Q: What surface does this nanobody cover on YaaA, an S4 domain-containing protein from Leuconostoc?

The target sequence is: MTKNIKITTEYITLTQLLKEENIISSGGQAKYYLMDFPVLLNGETENRRGKKLYNHDEITVDGENYVISLADNADEMIAAAQEEKAERAAAAKKTVRNDRIKAQKAAVAKERKEARFAELRKKNGTRAGGFGRSNQGGRGTGPKGPSSWNSNR

The starting nanobody is: QVQLVESGGSLVQPGGSLRLSCAASGRTSSINAVGWFRQAPGKEREFVAAIAGRGGITNYADSAKGRFTLSRDNTKNTVYLQMNSLKPDDTAVYYCAASRRRSINTALGNYDYWGQGTQVTVSS

Backbone model:
């Protein structure tokens, strides 16, 4: 007997099918189930729990046949989900740009602060003549910069 | 072709523990799942828990979750149901069942072989 599975998304995963058909009781079991009991997807063995199942796909599980079909309202629901995804992507891109700008400003401020300290050390050393550990006044390349911004040091 | 024998049913006090055993014999290579069902007086037989596959995937009824644990010994073809924190509501005849189906489902009709049952009584 063939059972029609109506979906309101572009696809469902093999895990979702197994769970909704009560073949497994939780999504976490799919890996272990498929290790023991591979399915047929369009006549070919399939054991990947994340395999996407699209409209018209045919799946055989334990001798039972399933056909994936788009529900009557699927076009509207898919379009709405795509619009929401695009809105989140645009918002995320704006946030990444803002974070990059903020990090760049912080790096410039840090460089200015370090340069001022270097200038003050030169003035103090010239006027005071090698105070204290004068034998080791020079430092190698600057301090270890944070790895979070690309290499100004 | 497959015989199932339950054992371990007893009288216990509330809060107590009990381990049921289901020993399978015969043509057991065709068995993919073993389940436990129970039937209280005047009630329908209901699903308790099931285990399937070599990976041992499990399904527990809500009334059993957190209190009951399935395990098995493949060398003895035996499945165990460890029942902890027993309540008077757990009083029932417990039945072992075996299925050739490759699922851990709750439906009675998917189980091909049944044991005779073992009585569990939880009472003060």
């Amino acid at each position: 007997m063939t059972k029609n599975i109506k979906i309101t998304t572009e696809y469902i995963t093999l895990t979702q099918l197994l769970k909704e058909e009560n073949i497994i009781s939780s999504g976490g079991q799919a890996k272990y189930y498929l290790m023991d009991f591979p399915v047929l997807l369009n006549g070919e063995t399939e054991n990947r729990r994340g395999k996407k199942l699209y409209n018209h796909d045919e799946i055989t599980v334990d001798g039972e046949n399933y056909v994936i079909s788009l529900a009557d309202n699927a076009d509207e629901m898919i379009a709405a989900a795509q619009e929401e995804k695009a809105e989140r992507a645009a918002a995320a891109k704006k946030t990444v740009r803002n974070d990059r700008i903020k990090a760049q400003k912080a790096a410039v401020a840090k460089e200015r602060k370090e340069a001022r300290f270097a200038e003050l050390r030169k003035k103090n050393g010239t006027r005071a003549g090698g105070f204290g550990r004068s034998n080791q006044g020079g430092r190698g390349t600057g301090p270890k910069g944070p790895s979070s911004w690309n290499s100004n040091r | 072709q497959v015989q199932l024998v339950e054992s371990g049913g007893s009288l216990v006090q509330p809060g107590g523990s009990l381990r049921l055993s289901c020993a399978a014999s015969g043509r057991t290579s065709s068995i993919n799942a073993v389940g436990w069902f129970r039937q209280a007086p005047g009630k329908e037989r209901e699903f308790v828990a099931a285990i399937a596959g070599r990976g041992g995937i499990t399904n527990y009824a809500d009334s059993a979750k957190g209190r009951f644990t399935l395990s098995r010994d493949n060398t003895k073809n035996t499945v165990y149901l460890q029942m902890n924190s027993l309540k008077p509501d757990d009083t029932a005849v417990y039945y072992c069942a075996a299925s050739r189906r490759r699922s851990i489902n709750t439906a009675l009709g998917n189980y091909d072989y049944w044991g005779q049952g073992t009585q569990v009584t939880v009472s003060s």

A: It covers a patch of helix and loop that mixes aromatic and acidic residues. Its CDR1 touches target F37, CDR2 reaches S25, Q29, Y33 and D36, and CDR3 meets I23, I24, Y33, F37, D62 and E64. Numbering is sequential along each chain, not an antibody scheme. All structures and outcomes here are computed, not measured. Each design mutates the template, the best design so far, and is compared with it.

Q: Would R to W at position 102 strengthen the nanobody's grip?

A: No, the predicted grip weakens. In CDR3, R102 lies against target Y33, F37 and D62, and its backbone hydrogen-bonds to Y33 and D62. With tryptophan, no reliable pose emerges. The rigid double ring may fit poorly where a flexible chain sat.

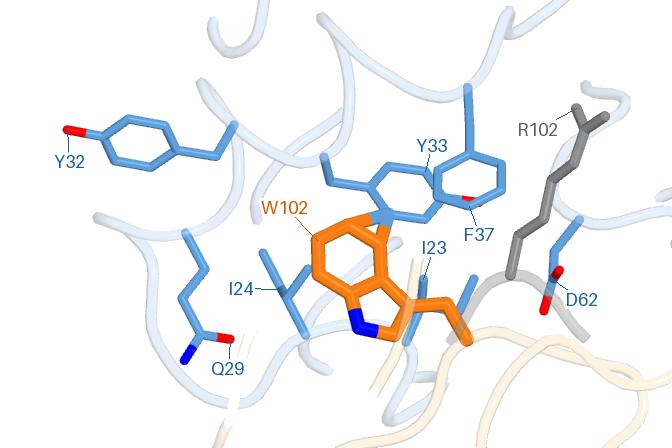
R to W at position 102 near target Y33, F37 and D62, with the old side chain gray, the new one orange and target residues blue. The close-ups each come from a single predicted structure, whose polar contacts are dashed; the text counts only contacts that most of the models share.

Q: Say whether N to V at position 32 raises binding.

A: It doesn't; predicted binding falls. N32, in CDR1, rests against target F37. Valine might seem a natural partner for that ring, but the complex becomes uncertain. Perhaps the loop needs asparagine's shape or polarity.

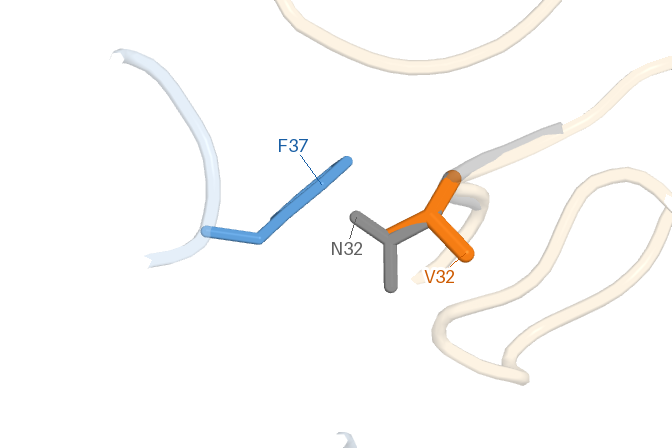
N to V at position 32, overlaid on the template's pose, beside target F37.

Q: I only have budget for improvements. Does combining G to Y at position 55, R to T at position 100 and I to L at position 104 qualify?

A: It qualifies; predicted binding rises sharply, and this becomes the template. In CDR2, G55 offers only a backbone hydrogen bond to target D36, which Y55 trades for side-chain contact with Y32, M35 and D36. In CDR3, L104 keeps the backbone bond to target I23 but loses contact with I24, and neither residue at position 100 engages the target steadily. The surface covered by tyrosine is a plausible cause, but no mutation is isolated.

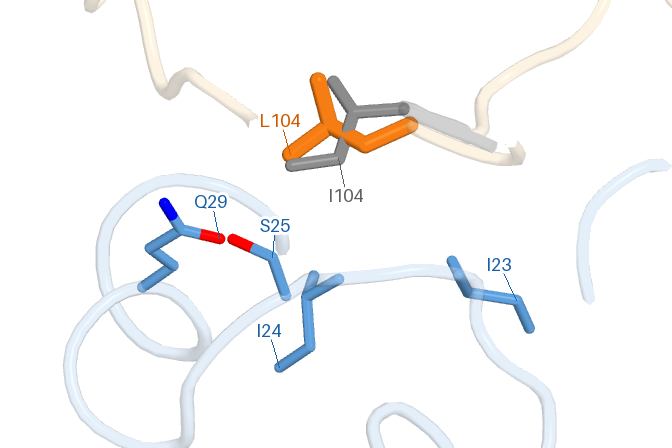
I to L at position 104, with target I23, I24, S25 and Q29.

Q: What is the expected effect of R to P at position 102?

A: It is expected to diminish binding greatly. Proline still touches target F37 and D62 and keeps the backbone bond to Y33. It loses arginine's close fit against Y33 and the backbone bond to D62, which is consistent with proline having no amide hydrogen to donate.

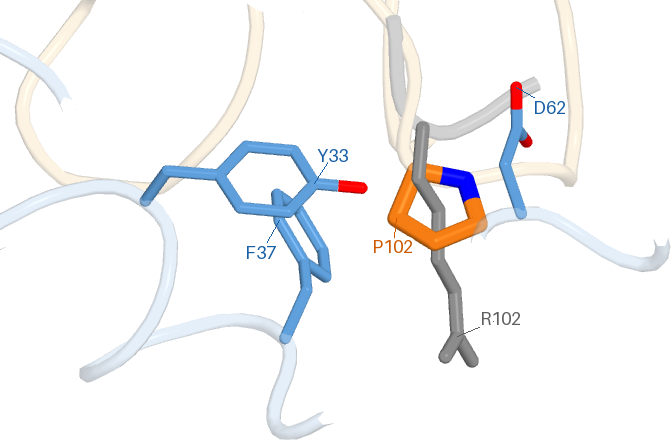
R to P at position 102, with target Y33, F37 and D62.

Q: Do G to S at position 53, R to L at position 102 and N to Y at position 105 together cost us any binding?

A: Yes, much of the predicted binding is lost. In the template, G53 in CDR2 grazes target D36 and F37, N105 in CDR3 grazes E21 and N22, and R102 holds Y33, F37 and D62. The design has no dependable pose, so blame cannot be assigned.

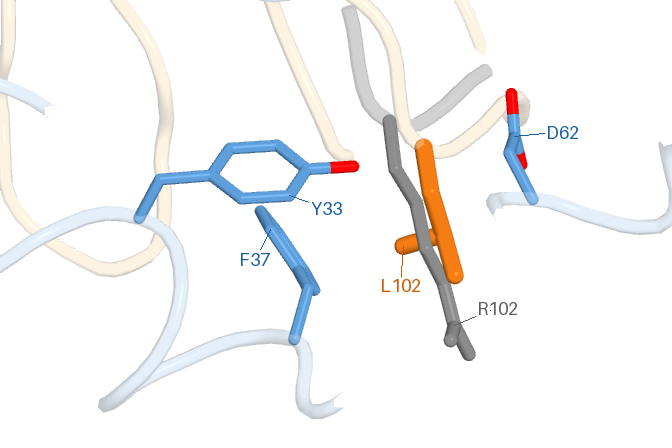
R to L at position 102, overlaid on the template's pose, with target Y33, F37 and D62.

Q: Is S to I at position 103 an improvement or a regression?

A: A large predicted regression. In the template's CDR3, S103 hydrogen-bonds to the backbone of target N22. Isoleucine has no hydroxyl to do that and only brushes I23 and D62, suggesting that a small polar side chain suits this spot.

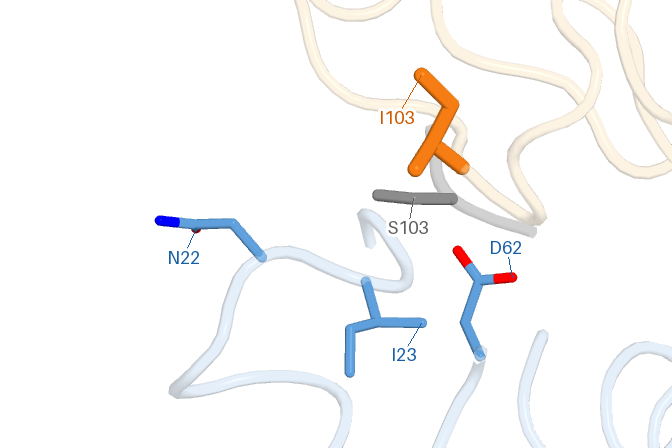
S to I at position 103, with target N22, I23 and D62.

Q: Would R to Y at position 102 tighten the grip?

A: No, the modelled grip is far weaker. Tyrosine keeps the backbone bond to target Y33 and the contact with F37 but, like proline, lets go of the bond to D62. New contacts appear elsewhere, from binder R54 to the M35 backbone, I57 to Y32 and S103 to D62, yet they apparently do not compensate.

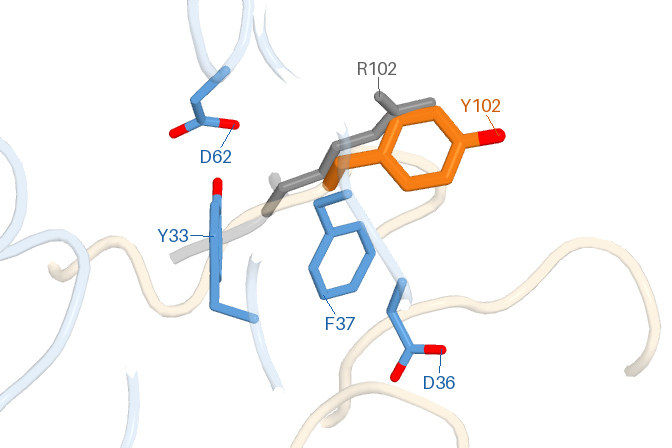
R to Y at position 102, with target Y33, D36, F37 and D62.

Q: Say whether R to A at position 54, Y to F at position 55 and R to Y at position 102 together raise binding.

A: They don't; predicted binding drops steeply, with no trustworthy pose. Alanine cannot form the salt bridge from R54 in CDR2 to target D36, and phenylalanine removes the hydroxyl from the ring lying against Y32, M35 and D36. Since Y102 does badly alone, this says little about the other mutations.

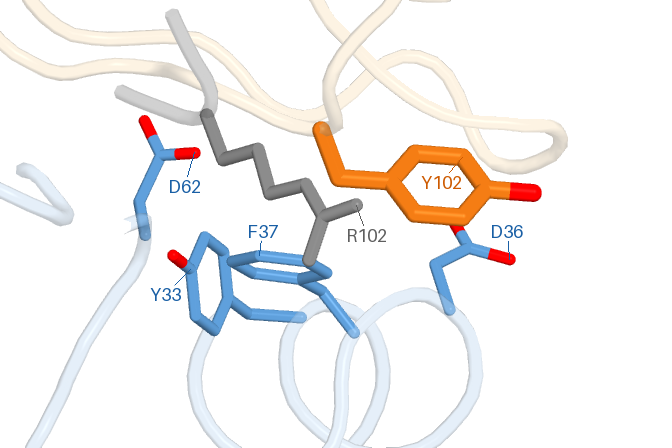
R to Y at position 102, shown with target Y33, D36, F37 and D62.

Q: On my budget, does R to I at position 102 qualify?

A: It doesn't; computed binding goes far down. Arginine's contacts with target Y33, F37 and D62 give way to an unsettled pose. Being hydrophobic is evidently not enough beside those rings.

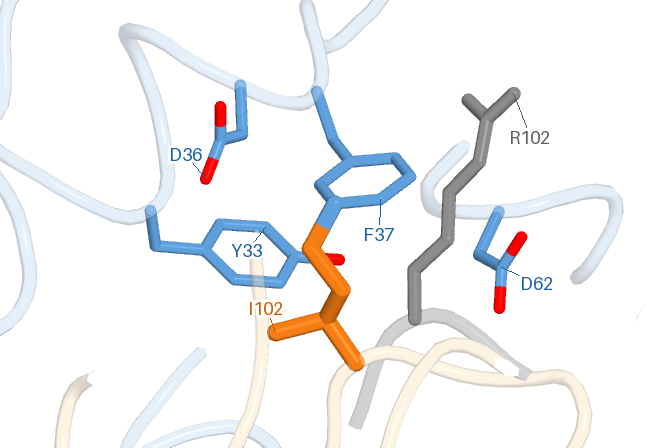
R to I at position 102, with target Y33, D36, F37 and D62.

Q: What effect is expected from V to M at position 34?

A: It is expected to enhance binding, and M34 joins the template. Neither side chain at this CDR1 position makes lasting contact with the target, so the contacts do not explain the gain. Methionine might support the binding loops from within the nanobody.

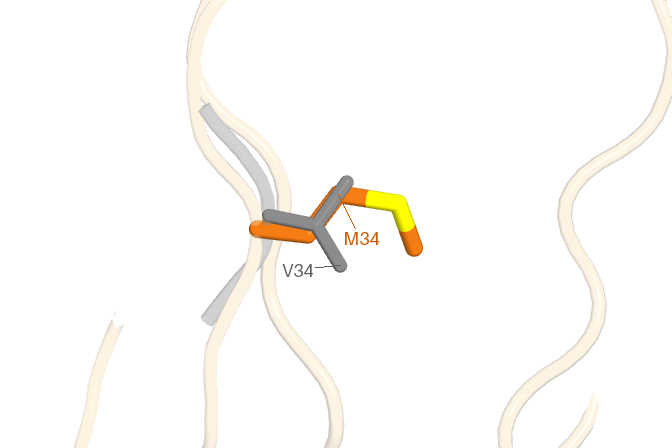
V to M at position 34, with no target residue close enough to be drawn.

Q: Does A to L at position 52 cost us anything?

A: No, it gains predicted binding and is carried forward. A52, in CDR2, has no stable contact with the target, whereas leucine reaches Y33 and F37. It probably fills a gap and buries nonpolar surface against their rings.

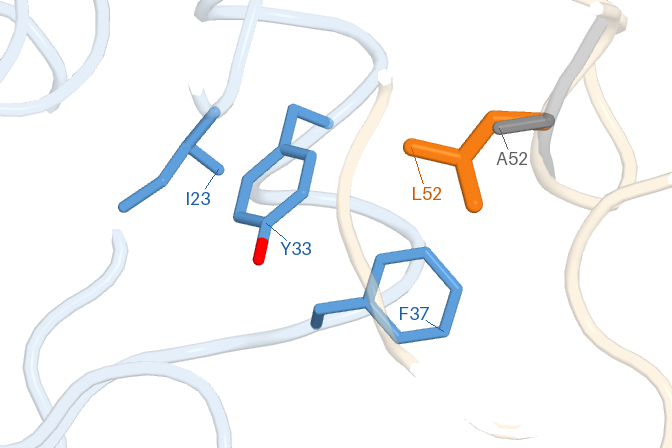
A to L at position 52, with target I23, Y33 and F37.

Q: Is N to A at position 105 an improvement or a regression?

A: Neither; it is predicted to perform on par, so the template keeps N105. In the current template, that residue forms a backbone-to-backbone hydrogen bond with target N22, while alanine only skims N22. The bond appears dispensable.

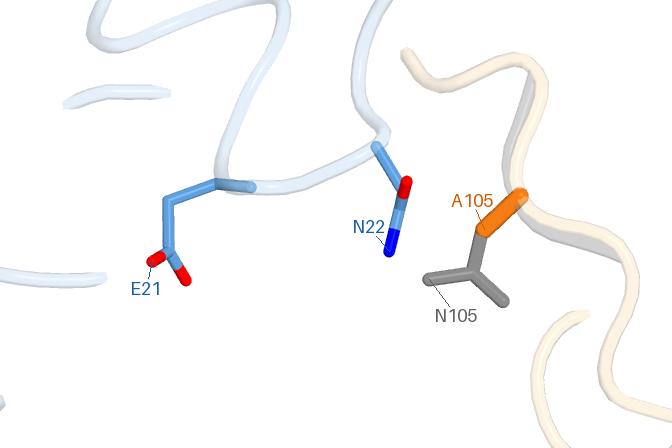
N to A at position 105, with target E21 and N22.

Q: Would G to N at position 53, Y to S at position 55 and L to D at position 104 together strengthen the grip?

A: No, the predicted grip weakens drastically, leaving no credible pose. Asparagine adds bulk near target D36 and F37, serine removes the ring covering Y32, M35 and D36, and aspartate brings a charge to the residue bonded to the I23 backbone. Any of these could be responsible.

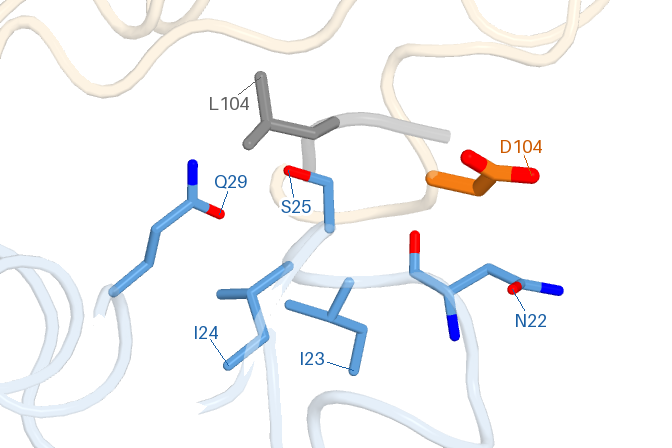
L to D at position 104, overlaid on the template's pose, with target N22, I23, I24, S25 and Q29.

Q: Say whether N to Y at position 59 raises binding.

A: It doesn't; it lowers predicted binding considerably. Both side chains at this CDR2 position sit against target S25. Meanwhile, binder S103 gains contact with I23 and N105 loses its bond to N22, hinting that the larger ring shifts the interface. Losing that bond is harmless in the A105 design, so the contacts do not fully explain the drop.

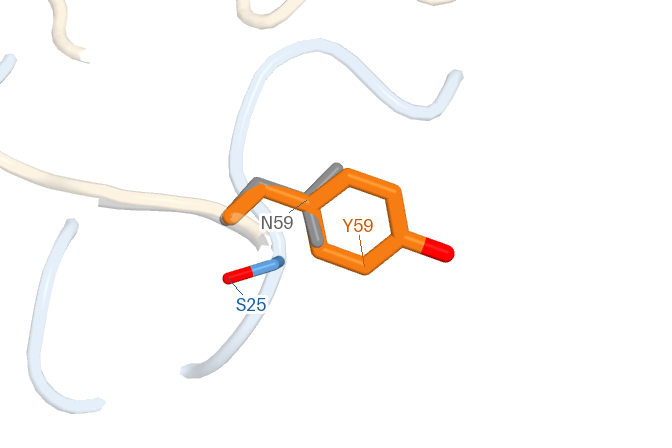
N to Y at position 59, beside target S25.

Q: With budget only for improvements, does R to V at position 102 qualify?

A: It doesn't; predicted binding is flat, and R102 stays. Valine gives up the close fit against target Y33 but still touches F37 and D62 and, unlike proline and tyrosine, keeps the backbone bonds to both Y33 and D62. Those bonds may matter more than arginine's charge. Why the similar isoleucine fares so badly is unclear, though it is larger and sits in an earlier template, without M34 and L52.

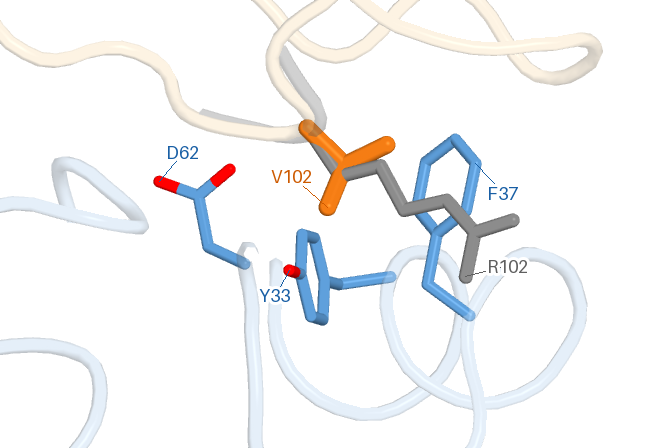
R to V at position 102, with target Y33, F37 and D62.

Q: Which design is best overall?

A: The template carrying M34, L52, Y55, T100 and L104. It is predicted to bind far better than the starting nanobody, with a confidently modelled interface.

Its sequence is: QVQLVESGGSLVQPGGSLRLSCAASGRTSSINAMGWFRQAPGKEREFVAAILGRYGITNYADSAKGRFTLSRDNTKNTVYLQMNSLKPDDTAVYYCAASTRRSLNTALGNYDYWGQGTQVTVSS

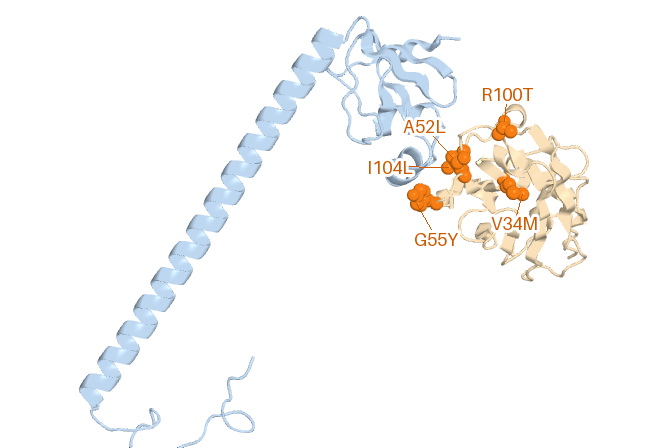
The whole final complex, with the target pale blue, the binder pale orange and side chains that differ from the start as orange spheres.

Q: What does this target want from a binder?

A: The predictions favor covering its aromatic patch while keeping the surrounding hydrogen bonds. Leucine at binder position 52 suits target Y33 and F37. Tyrosine at 55 covers Y32, M35 and D36, though its benefit is seen only alongside T100 and L104. Methionine at 34 helps without direct contact.

In CDR3, they favor a residue at 102 that preserves the backbone bonds to target Y33 and D62, as arginine and valine do, and a small hydrogen-bonding serine at 103. Position 105 tolerates alanine. The best model also has salt bridges from binder R54 to D36 and from R101 to D62 and E64, plus backbone bonds from T58 to S25 and Q29 and from L104 to I23, although none is tested in isolation.

The predictions argue against tryptophan, tyrosine, proline or isoleucine at binder position 102, against isoleucine at 103, and against replacing N32 with valine or N59 with tyrosine.